Antibody variants against a bacterial thioredoxin family protein

An exposed valine at the end of a helix marks this site on a bacterial thioredoxin family protein, with an aspartate one turn away and a loop of charged residues nearby. The binder was an antibody Fv, numbered here sequentially along each chain. Nothing was measured in a laboratory: all structures were computed, and each effect was judged from a model's assessment of the predicted interface.

Target sequence: MLKEINEACLDGFLVHPVAVLIFSSPWCTSCKKLATSLEGLCRRLESRVAFGMCDISANPSIPSKMQVFSVPALIVFKEGREVRRLQGQASEAEISKALEVYL

Starting design: VH: QVQLVQSGAEVKKPGASVKVSCKASGYTFTDFYIHWVRQAPGQGLEWMGWIDPEDGETNYAQKFQGRVTMTRDTSISTAYMELSRLRSDDTAVYYCARSIKIRYGGKYFVFRYWGQGTLVTVSS VL: DIQMTQSPSSLSASVGDRVTITCRASQSITDYLNWYQQKPGKAPKLLIYAADSLRSGVPSRFSGSGSGTDFTLTISSLQPEDFATYYCQQGGSDYVTFGQGTKVEIK

Modelled complex:
């Protein structure tokens, strides 16, 4: 399940050992498809990976400081540091594979 | 495996100084804060401050300002805490602990990894 | 200065009991609250971070709740190995504050 991430909860999210932040917007149809396709992976990894979603229209400062210029985008953090970034539409399999090395 | 291994127990007289070491392994030493926390016998946990091993920046609890000095040696992945002008009520177990450096300006300290503790006894 | 007040200071309970420990911050800390367990002669062990996030490897009988100023650690069914002292800790400012601790004794 994707937790909505804003400035008030960002630091609590980033302290998770492995965290995945997905950037979206209200008018992004591919972002909604991505979020739906990840429901199984999120449930499977719930105890090991924090999954969150940032609405760039509601929280413009977060994508700005992370240099996210388009959606969908996905950043993998390990222990508070960015270790991987995926731009554009990605499959559950591609995301699962990208995470494997950090688990 | 992340480990923090501290130096051995110390016995000091009032007025002396003590320097406790904390050797880190299993991770990149400069990527994380090192905090110092002490615990007097039968008492709770008391935060003393942190050091950023990357640049040596420190932040001390007000109670210890002027008596504590935190340093590090990045070549051997070791943090140090020195407490001066010791008093009998400085008798405590001193712990080092690691916290994440949140890259995007956030401050939220979570202590997942702790050293084993170093007993410092201050007595006449 | 953010002060953290735990309640109770100590308690006795039987194996299988539900145990609740509370922690109150003197001002809002949002969800930047951690819980630790400490056994005699050992370093503290992180149980819960960000108010309700369970550290990997911590038994599911432990749970945390709350935000702002009022927080709760719950042990749903107390086990013999849960005999320990529990500390809350705020970590969302320039400095760190611990609660005074809650000693849990098993009858």
């Amino acid at each position: 399940m994707l937790k909505e991430i804003n400035e008030a909860c960002l630091d609590g999210f980033l302290v998770h050992p492995v965290a995945v932040l997905i950037f979206s917007s209200p008018w992004c149809t591919s972002c909604k498809k991505l979020a739906t396709s990840l429901e199984g992976l999120c449930r499977r990894l719930e105890s090991r990976v924090a999954f969150g979603m940032c609405d760039i229209s509601a929280n413009p400062s977060i994508p700005s400081k992370m240099q996210v210029f388009s959606v969908p985008a996905l950043i993998v953090f390990k222990e508070g540091r960015e270790v991987r970034r995926l731009q554009g539409q990605a499959s559950e399999a591609e995301i699962s594979k990208a995470l494997e090395v950090y688990l | 495996q992340v480990q923090l291994v501290q130096s051995g127990a110390e016995v000091k007289k009032p007025g002396a100084s003590v320097k406790v070491s904390c050797k880190a392994s299993g991770y990149t030493f400069t990527d994380f804060y090192i905090h110092w926390v002490r615990q007097a016998p039968g008492q709770g946990l008391e935060w003393m401050g942190w050091i950023d091993p990357e640049d040596g920046e420190t932040n001390y609890a007000q109670k210890f300002q002027g008596r504590v000095t935190m340093t590090r040696d990045t070549s051997i992945s070791t943090a140090y805490m020195e407490l001066s002008r010791l008093r009998s009520d400085d008798t405590a177990v001193y712990y080092c602990a690691r916290s994440i450096k949140i890259r995007y300006g956030g401050k939220y300290f979570v202590f997942r990894y702790w050293g084993q503790g170093t007993l410092v006894t201050v007595s006449s | 200065d953010i002060q953290m007040t735990q309640s109770p200071s100590s308690l006795s309970a039987s194996v299988g009991d539900r145990v609740t420990i509370t922690c109150r911050a003197s001002q809002s800390i949002t969800d930047y609250l951690n819980w630790y367990q400490q056994k005699p002669g050992k370093a503290p062990k992180l149980l819960i971070y960000a108010a309700d996030s369970l550290r990997s490897g911590v038994p599911s009988r432990f749970s945390g709740s709350g935000s702002g100023t009022d927080f709760t650690l719950t042990i749903s069914s107390l086990q013999p190995e849960d005999f320990a002292t529990y500390y809350c800790q705020q970590g969302g400012s320039d400095y760190v504050t611990f609660g005074q601790g809650t000693k849990v004794e098993i009858k």

At the start, heavy-chain Ile100, Ile102, Tyr108 and Val110 of CDR-H3 surrounded target Val15, while heavy-chain Tyr104 reached target Lys65, Met66 and Phe77. CDR-H1 faced target Glu79 and Arg81, and the light chain lay along the target from Ala8 to His16.

In the modelling, heavy-chain Phe32Leu appeared to compromise binding severely. The phenylalanine had rested against target Glu79, and with leucine the antibody could not be placed reliably. An aromatic ring may be needed to support this edge of the interface, though one lost contact hardly explains so large an effect. Phe32 was retained.

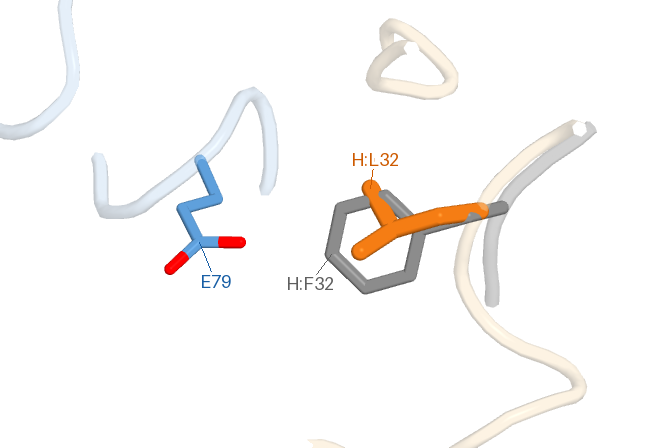
Heavy-chain Phe32Leu beside target Glu79, with the old side chain gray, the new one orange and the target blue. These views use one predicted model apiece and draw its polar contacts as dashes; a bond that most other predictions lack is treated as absent in the text.

Heavy-chain Phe32Tyr/Ile102Leu with light-chain Thr30Tyr was predicted to give a better binder. Heavy-chain Tyr32 still lay against target Glu79 and added hydrogen bonds to it and to Arg81. Heavy-chain Leu102 covered target Asp11, Leu14 and Val15, as isoleucine had. Light-chain Tyr30 packed against target Ala8, which threonine had only grazed, and light-chain Ala50 met target Gly12. No single mutation could be credited, and all three were carried forward.

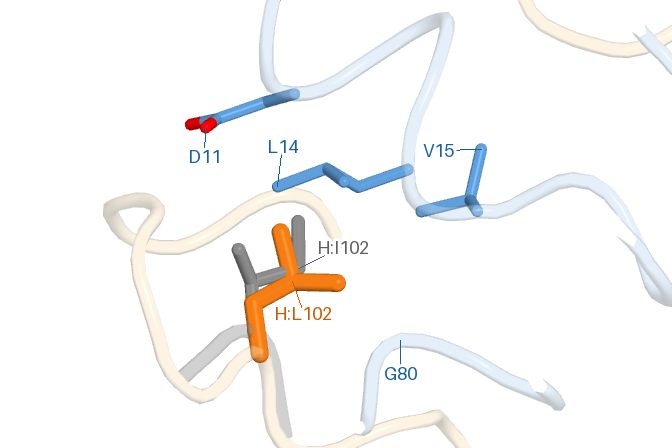
Heavy-chain Ile102Leu among target Asp11, Leu14, Val15 and Gly80.

The model suggested that heavy-chain Arg103Gln left affinity higher than before. Glutamine kept the backbone-to-backbone hydrogen bond with target Gly80, added one to the backbone of Glu82 and settled against Arg81, although heavy-chain Tyr32 lost its bond to Arg81. Removing a positive charge beside a target arginine plausibly let the loop fit more closely. This variant became the best design so far.

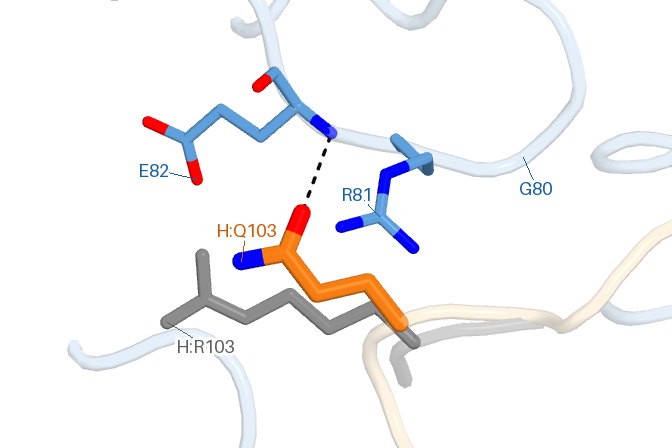
Heavy-chain Arg103Gln beside target Gly80, Arg81 and Glu82.

Heavy-chain Tyr108Ala produced essentially unaltered predicted binding. The ring had spanned target Asp11, Gly12 and Val15, whereas alanine reached only Asp11, and light-chain Ala50 lost touch with Gly12. The other hydrophobic residues around Val15 may have been enough. The mutation was not kept.

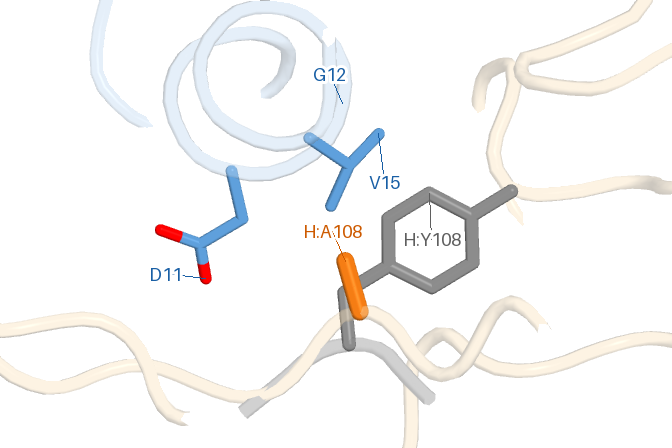
Heavy-chain Tyr108Ala over target Asp11, Gly12 and Val15.

The light-chain Tyr30Asn form performed, in prediction, on a par with the best design so far. Asparagine scarcely reached target Ala8, and a backbone hydrogen bond between heavy-chain Lys107 and target Asp11 disappeared. Tyr30 stayed, though its packing on Ala8 seemed to contribute little.

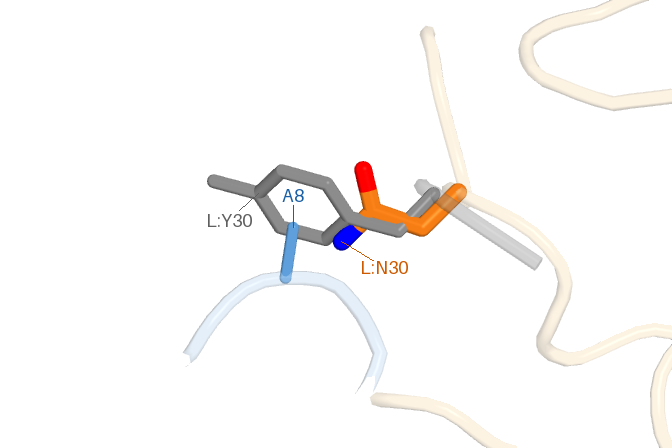
Light-chain Tyr30Asn next to target Ala8.

As computed, heavy-chain Asp31Ala appeared neutral and was set aside. Aspartate had lain against target Arg81 in a salt bridge, and alanine made no lasting contact. Exposed ion pairs often yield little because water competes for both charges, which may have applied here.

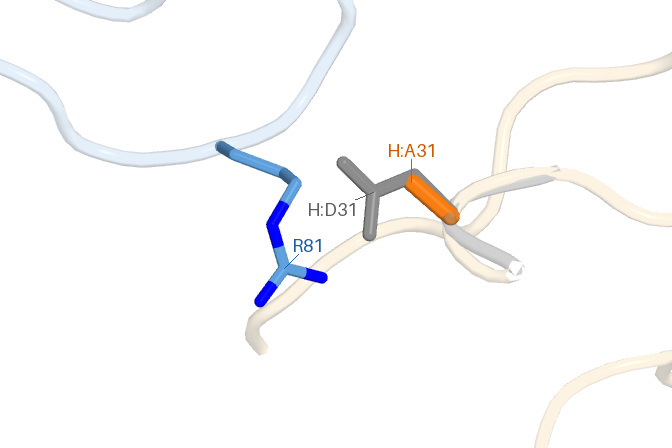
Heavy-chain Asp31Ala near target Arg81.

Light-chain Tyr32Lys probably made a better binder, according to the model. Tyrosine had covered target Asp11 and Gly12 and hydrogen-bonded to the backbone of Ala8. Lysine stayed against Asp11 and formed a salt bridge with it, while the backbone hydrogen bond to Asp11 passed from heavy-chain Lys107 to Gly106. Giving this closely surrounded carboxylate a positive partner likely outweighed the loss of the ring. The mutation joined the best design so far.

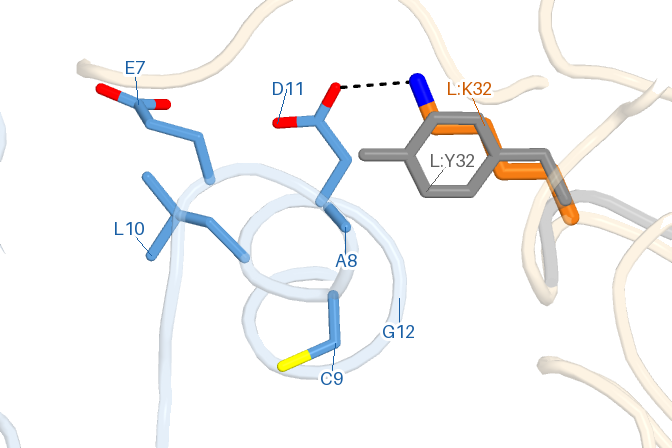
Light-chain Tyr32Lys beside target Asp11 and its neighbours from Glu7 to Gly12.

The model suggested that heavy-chain Asp31Glu left affinity where it was. Aspartate had by then both a salt bridge and a backbone hydrogen bond with target Arg81, which the longer glutamate only brushed. As with alanine, the pairing seemed dispensable, and Asp31 remained.

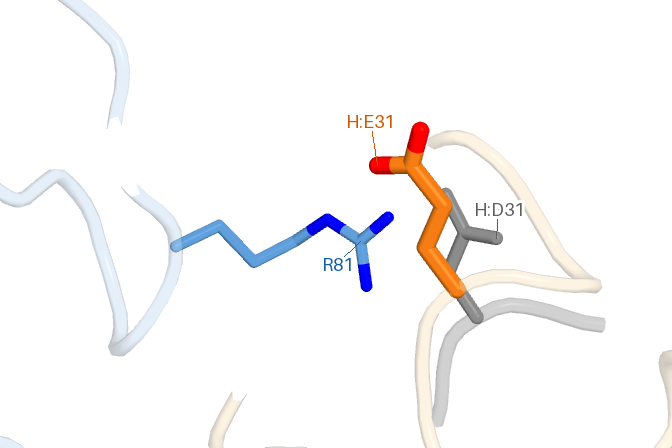
Heavy-chain Asp31Glu near target Arg81.

Heavy-chain Lys101Pro/Gln103Arg/Tyr108Phe produced weaker predicted binding. Proline removed a positive charge near target Arg81, but Arg103 put one there and lost glutamine's hydrogen bonds to target Gly80 and Glu82. Phe108 preserved the tyrosine's contacts. Elsewhere in the heavy chain, Leu102 slipped off target Val15 and Gly106 lost its bond to target Asp11. The earlier comparison at position 103 made arginine a suspect, but proline could also have distorted the loop. None of the three was kept.

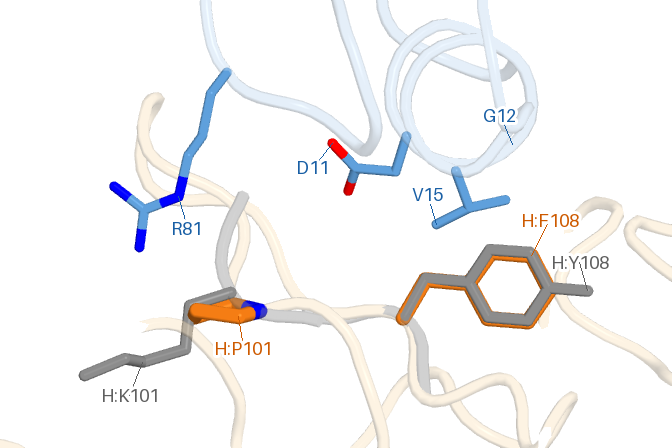
Heavy-chain Tyr108Phe and Lys101Pro with target Asp11, Gly12, Val15 and Arg81.

Heavy-chain Tyr32Phe/Tyr108Ser with light-chain Tyr30Trp was predicted to perform about as well as the best design so far. Heavy-chain Phe32 kept its packing on target Glu79 without the hydrogen bond, and Ser108, like alanine, touched only target Asp11. Light-chain Trp30 extended from target Ala8 to Glu7, and light-chain Tyr49 replaced Ser53 in hydrogen bonding to target His16. The result suggested that the ring at heavy-chain 32 mattered more than its hydroxyl, although effects could have cancelled. The set was not adopted.

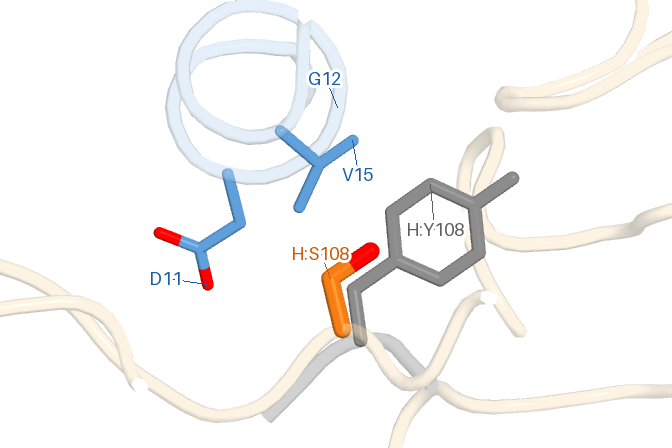
Heavy-chain Tyr108Ser over target Asp11, Gly12 and Val15.

In the calculations, heavy-chain Arg98Ser appeared to make no difference to binding. Arginine had formed a salt bridge with target Glu79, and serine had no persistent partner on the target. Heavy-chain Tyr32 and Ile100 may have held that glutamate adequately. Arg98 was left in place.

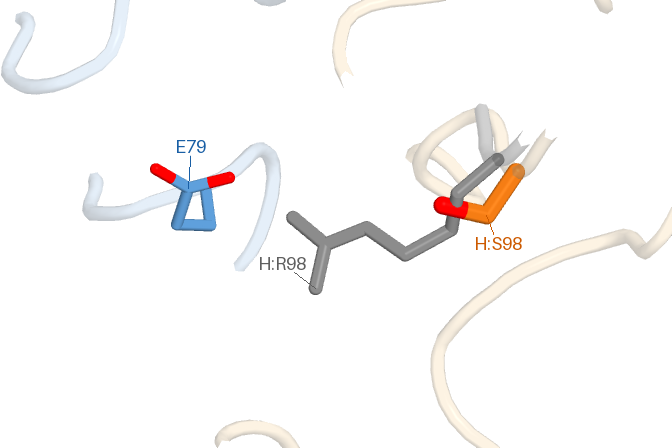
Heavy-chain Arg98Ser near target Glu79.

Heavy-chain Asp31Glu/Pro53Ala/Gln103Glu was probably a neutral change in predicted affinity and went no further. This time Glu31 kept the salt bridge with target Arg81, though not the backbone hydrogen bond. Neither residue at position 53 engaged the target. Glu103 reproduced glutamine's bonds to target Gly80 and Glu82, suggesting that the position tolerated a negative charge without clearly profiting from it.

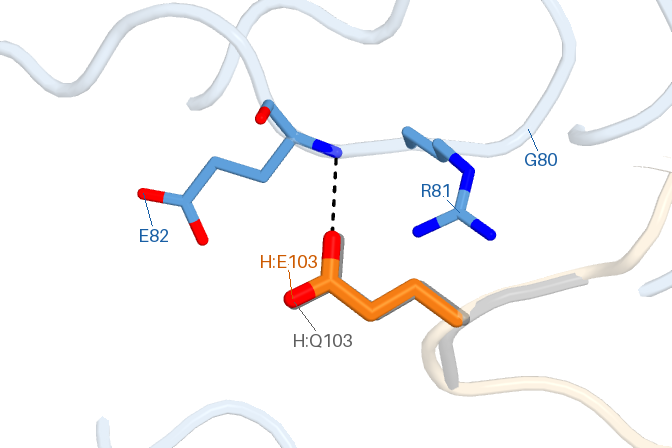
Heavy-chain Gln103Glu beside target Gly80, Arg81 and Glu82.

The model indicated that heavy-chain Tyr104Phe left affinity much as before. The ring still sat on target Lys65, Met66 and Phe77, and only the hydrogen bond to target Glu82 was lost. The hydroxyl therefore seemed optional on this largely nonpolar patch. Tyr104 was retained.

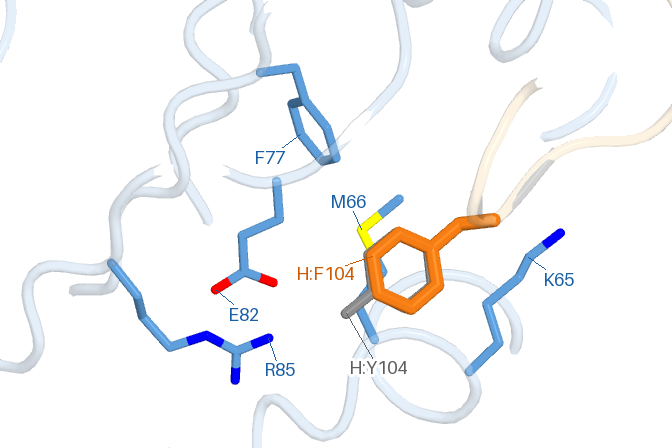
Heavy-chain Tyr104Phe among target Lys65, Met66, Phe77, Glu82 and Arg85.

Light-chain Tyr95Lys produced no appreciable change in computed binding and was dropped. Neither side chain at this CDR-L3 position made stable contact with the target, so the new charge presumably had nothing to act on.

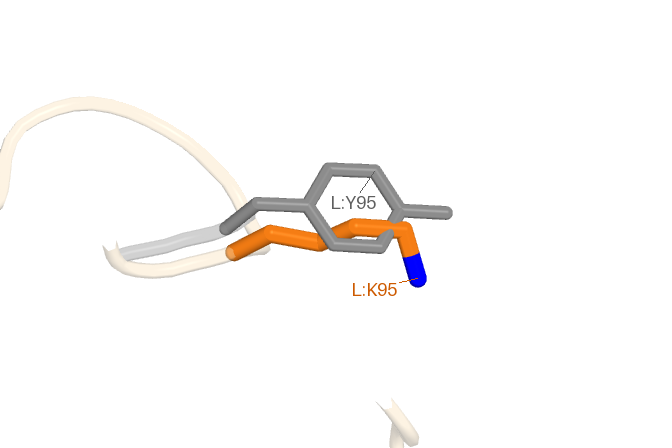
Light-chain Tyr95Lys, with no target residue close enough to be drawn.

Heavy-chain Tyr104Arg/Gly105Pro with light-chain Asp31Leu was predicted to perform far worse than the best design so far. Heavy-chain Arg104 left the Lys65, Met66 and Phe77 patch for target Leu10 and salt bridges with Glu7 and Asp11. Pro105 lost glycine's faint contacts with target Asp11 and Leu14, and light-chain Leu31 was as peripheral as the aspartate had been. Light-chain Tyr49 gained a hydrogen bond to target His16, but heavy-chain Leu102 came off target Val15 and Gln103 lost its bonds to target Gly80 and Glu82. CDR-H3 had apparently been displaced, perhaps by the missing ring, the rigid proline or both, and the new salt bridges did not compensate. The variant was discarded.

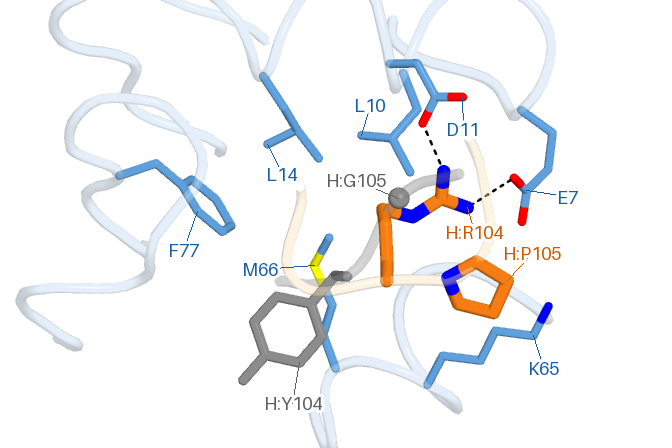
Heavy-chain Tyr104Arg/Gly105Pro with target Glu7, Leu10, Asp11, Leu14, Lys65, Met66 and Phe77.

In the modelling, light-chain Tyr30Arg appeared neutral. Arginine packed against target Ala8 as tyrosine had, without pairing with the nearby acids, and the hydrogen bond to target His16 again moved from light-chain Ser53 to Tyr49. This position seemed indifferent to side-chain chemistry, and Tyr30 stayed.

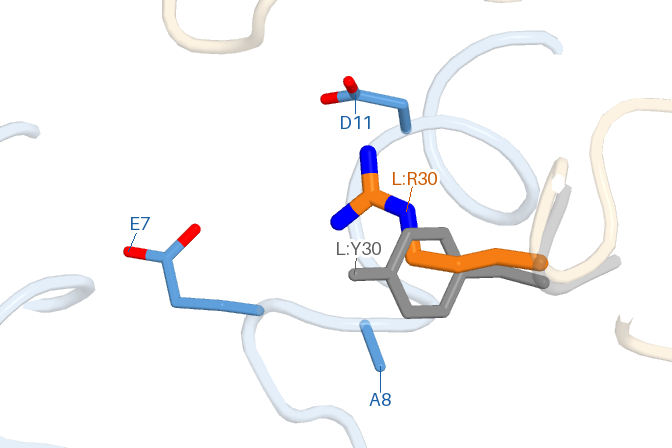
Light-chain Tyr30Arg near target Glu7, Ala8 and Asp11.

Heavy-chain Arg112Lys was probably neutral too, by the model's estimate. Arginine had hydrogen-bonded to the backbone of target Val15 and rested on Pro17, while lysine sustained neither contact. These rim interactions seemed to add little, and the mutation was not kept.

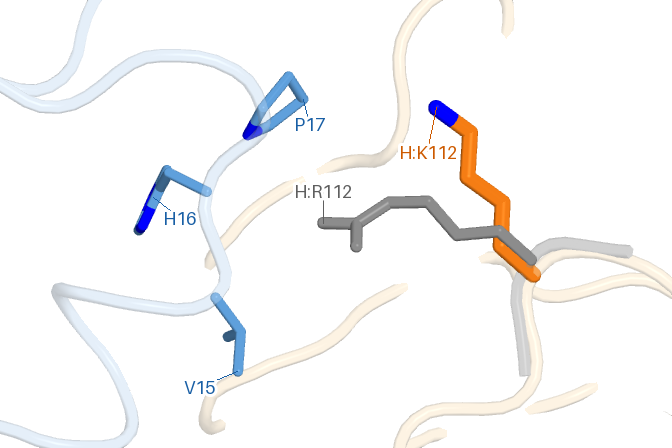
Heavy-chain Arg112Lys near target Val15, His16 and Pro17.

The best design overall carried heavy-chain Phe32Tyr/Ile102Leu/Arg103Gln and light-chain Thr30Tyr/Tyr32Lys. Its interface was modelled with confidence, and it was predicted to bind far better than the starting design.

Final design: VH: QVQLVQSGAEVKKPGASVKVSCKASGYTFTDYYIHWVRQAPGQGLEWMGWIDPEDGETNYAQKFQGRVTMTRDTSISTAYMELSRLRSDDTAVYYCARSIKLQYGGKYFVFRYWGQGTLVTVSS VL: DIQMTQSPSSLSASVGDRVTITCRASQSIYDKLNWYQQKPGKAPKLLIYAADSLRSGVPSRFSGSGSGTDFTLTISSLQPEDFATYYCQQGGSDYVTFGQGTKVEIK

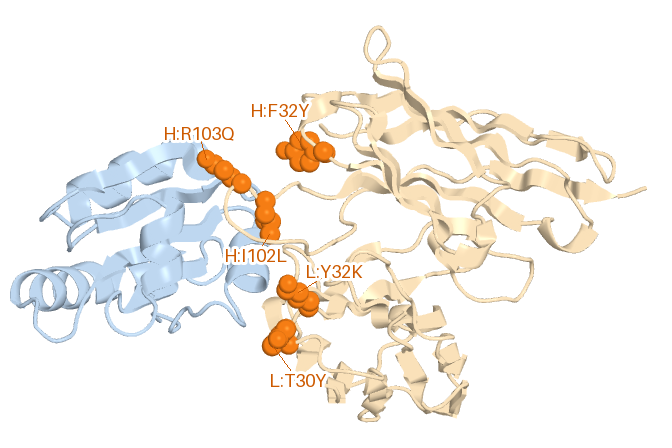
The whole final complex, with the target pale blue, the binder pale orange and side chains that differ from the start as orange spheres.

The predictions favored a CDR-H3 seated across both the helix and the charged loop. That meant hydrophobic cover for target Leu14 and Val15, supplied by heavy-chain Ile100, Leu102 and Val110, although their separate contributions were not isolated. It also meant tyrosine or phenylalanine at heavy-chain 104 on target Met66 and Phe77, and glutamine or perhaps glutamate at heavy-chain 103, bonded to the backbone of target Gly80 and Glu82. On the flanks, the predictions favored lysine at light-chain 32 against target Asp11 and an aromatic ring at heavy-chain 32 against target Glu79.

Heavy-chain 31, 98, 108 and 112 and light-chain 30 and 95 each accepted substitution with little predicted effect, so visible contacts, even salt bridges, were not always important. The predictions argued against leucine at heavy-chain 32 and arginine at heavy-chain 103, beside target Arg81. Arginine at heavy-chain 104 and proline at heavy-chain 101 or 105 also looked risky, though these were tried only alongside other mutations.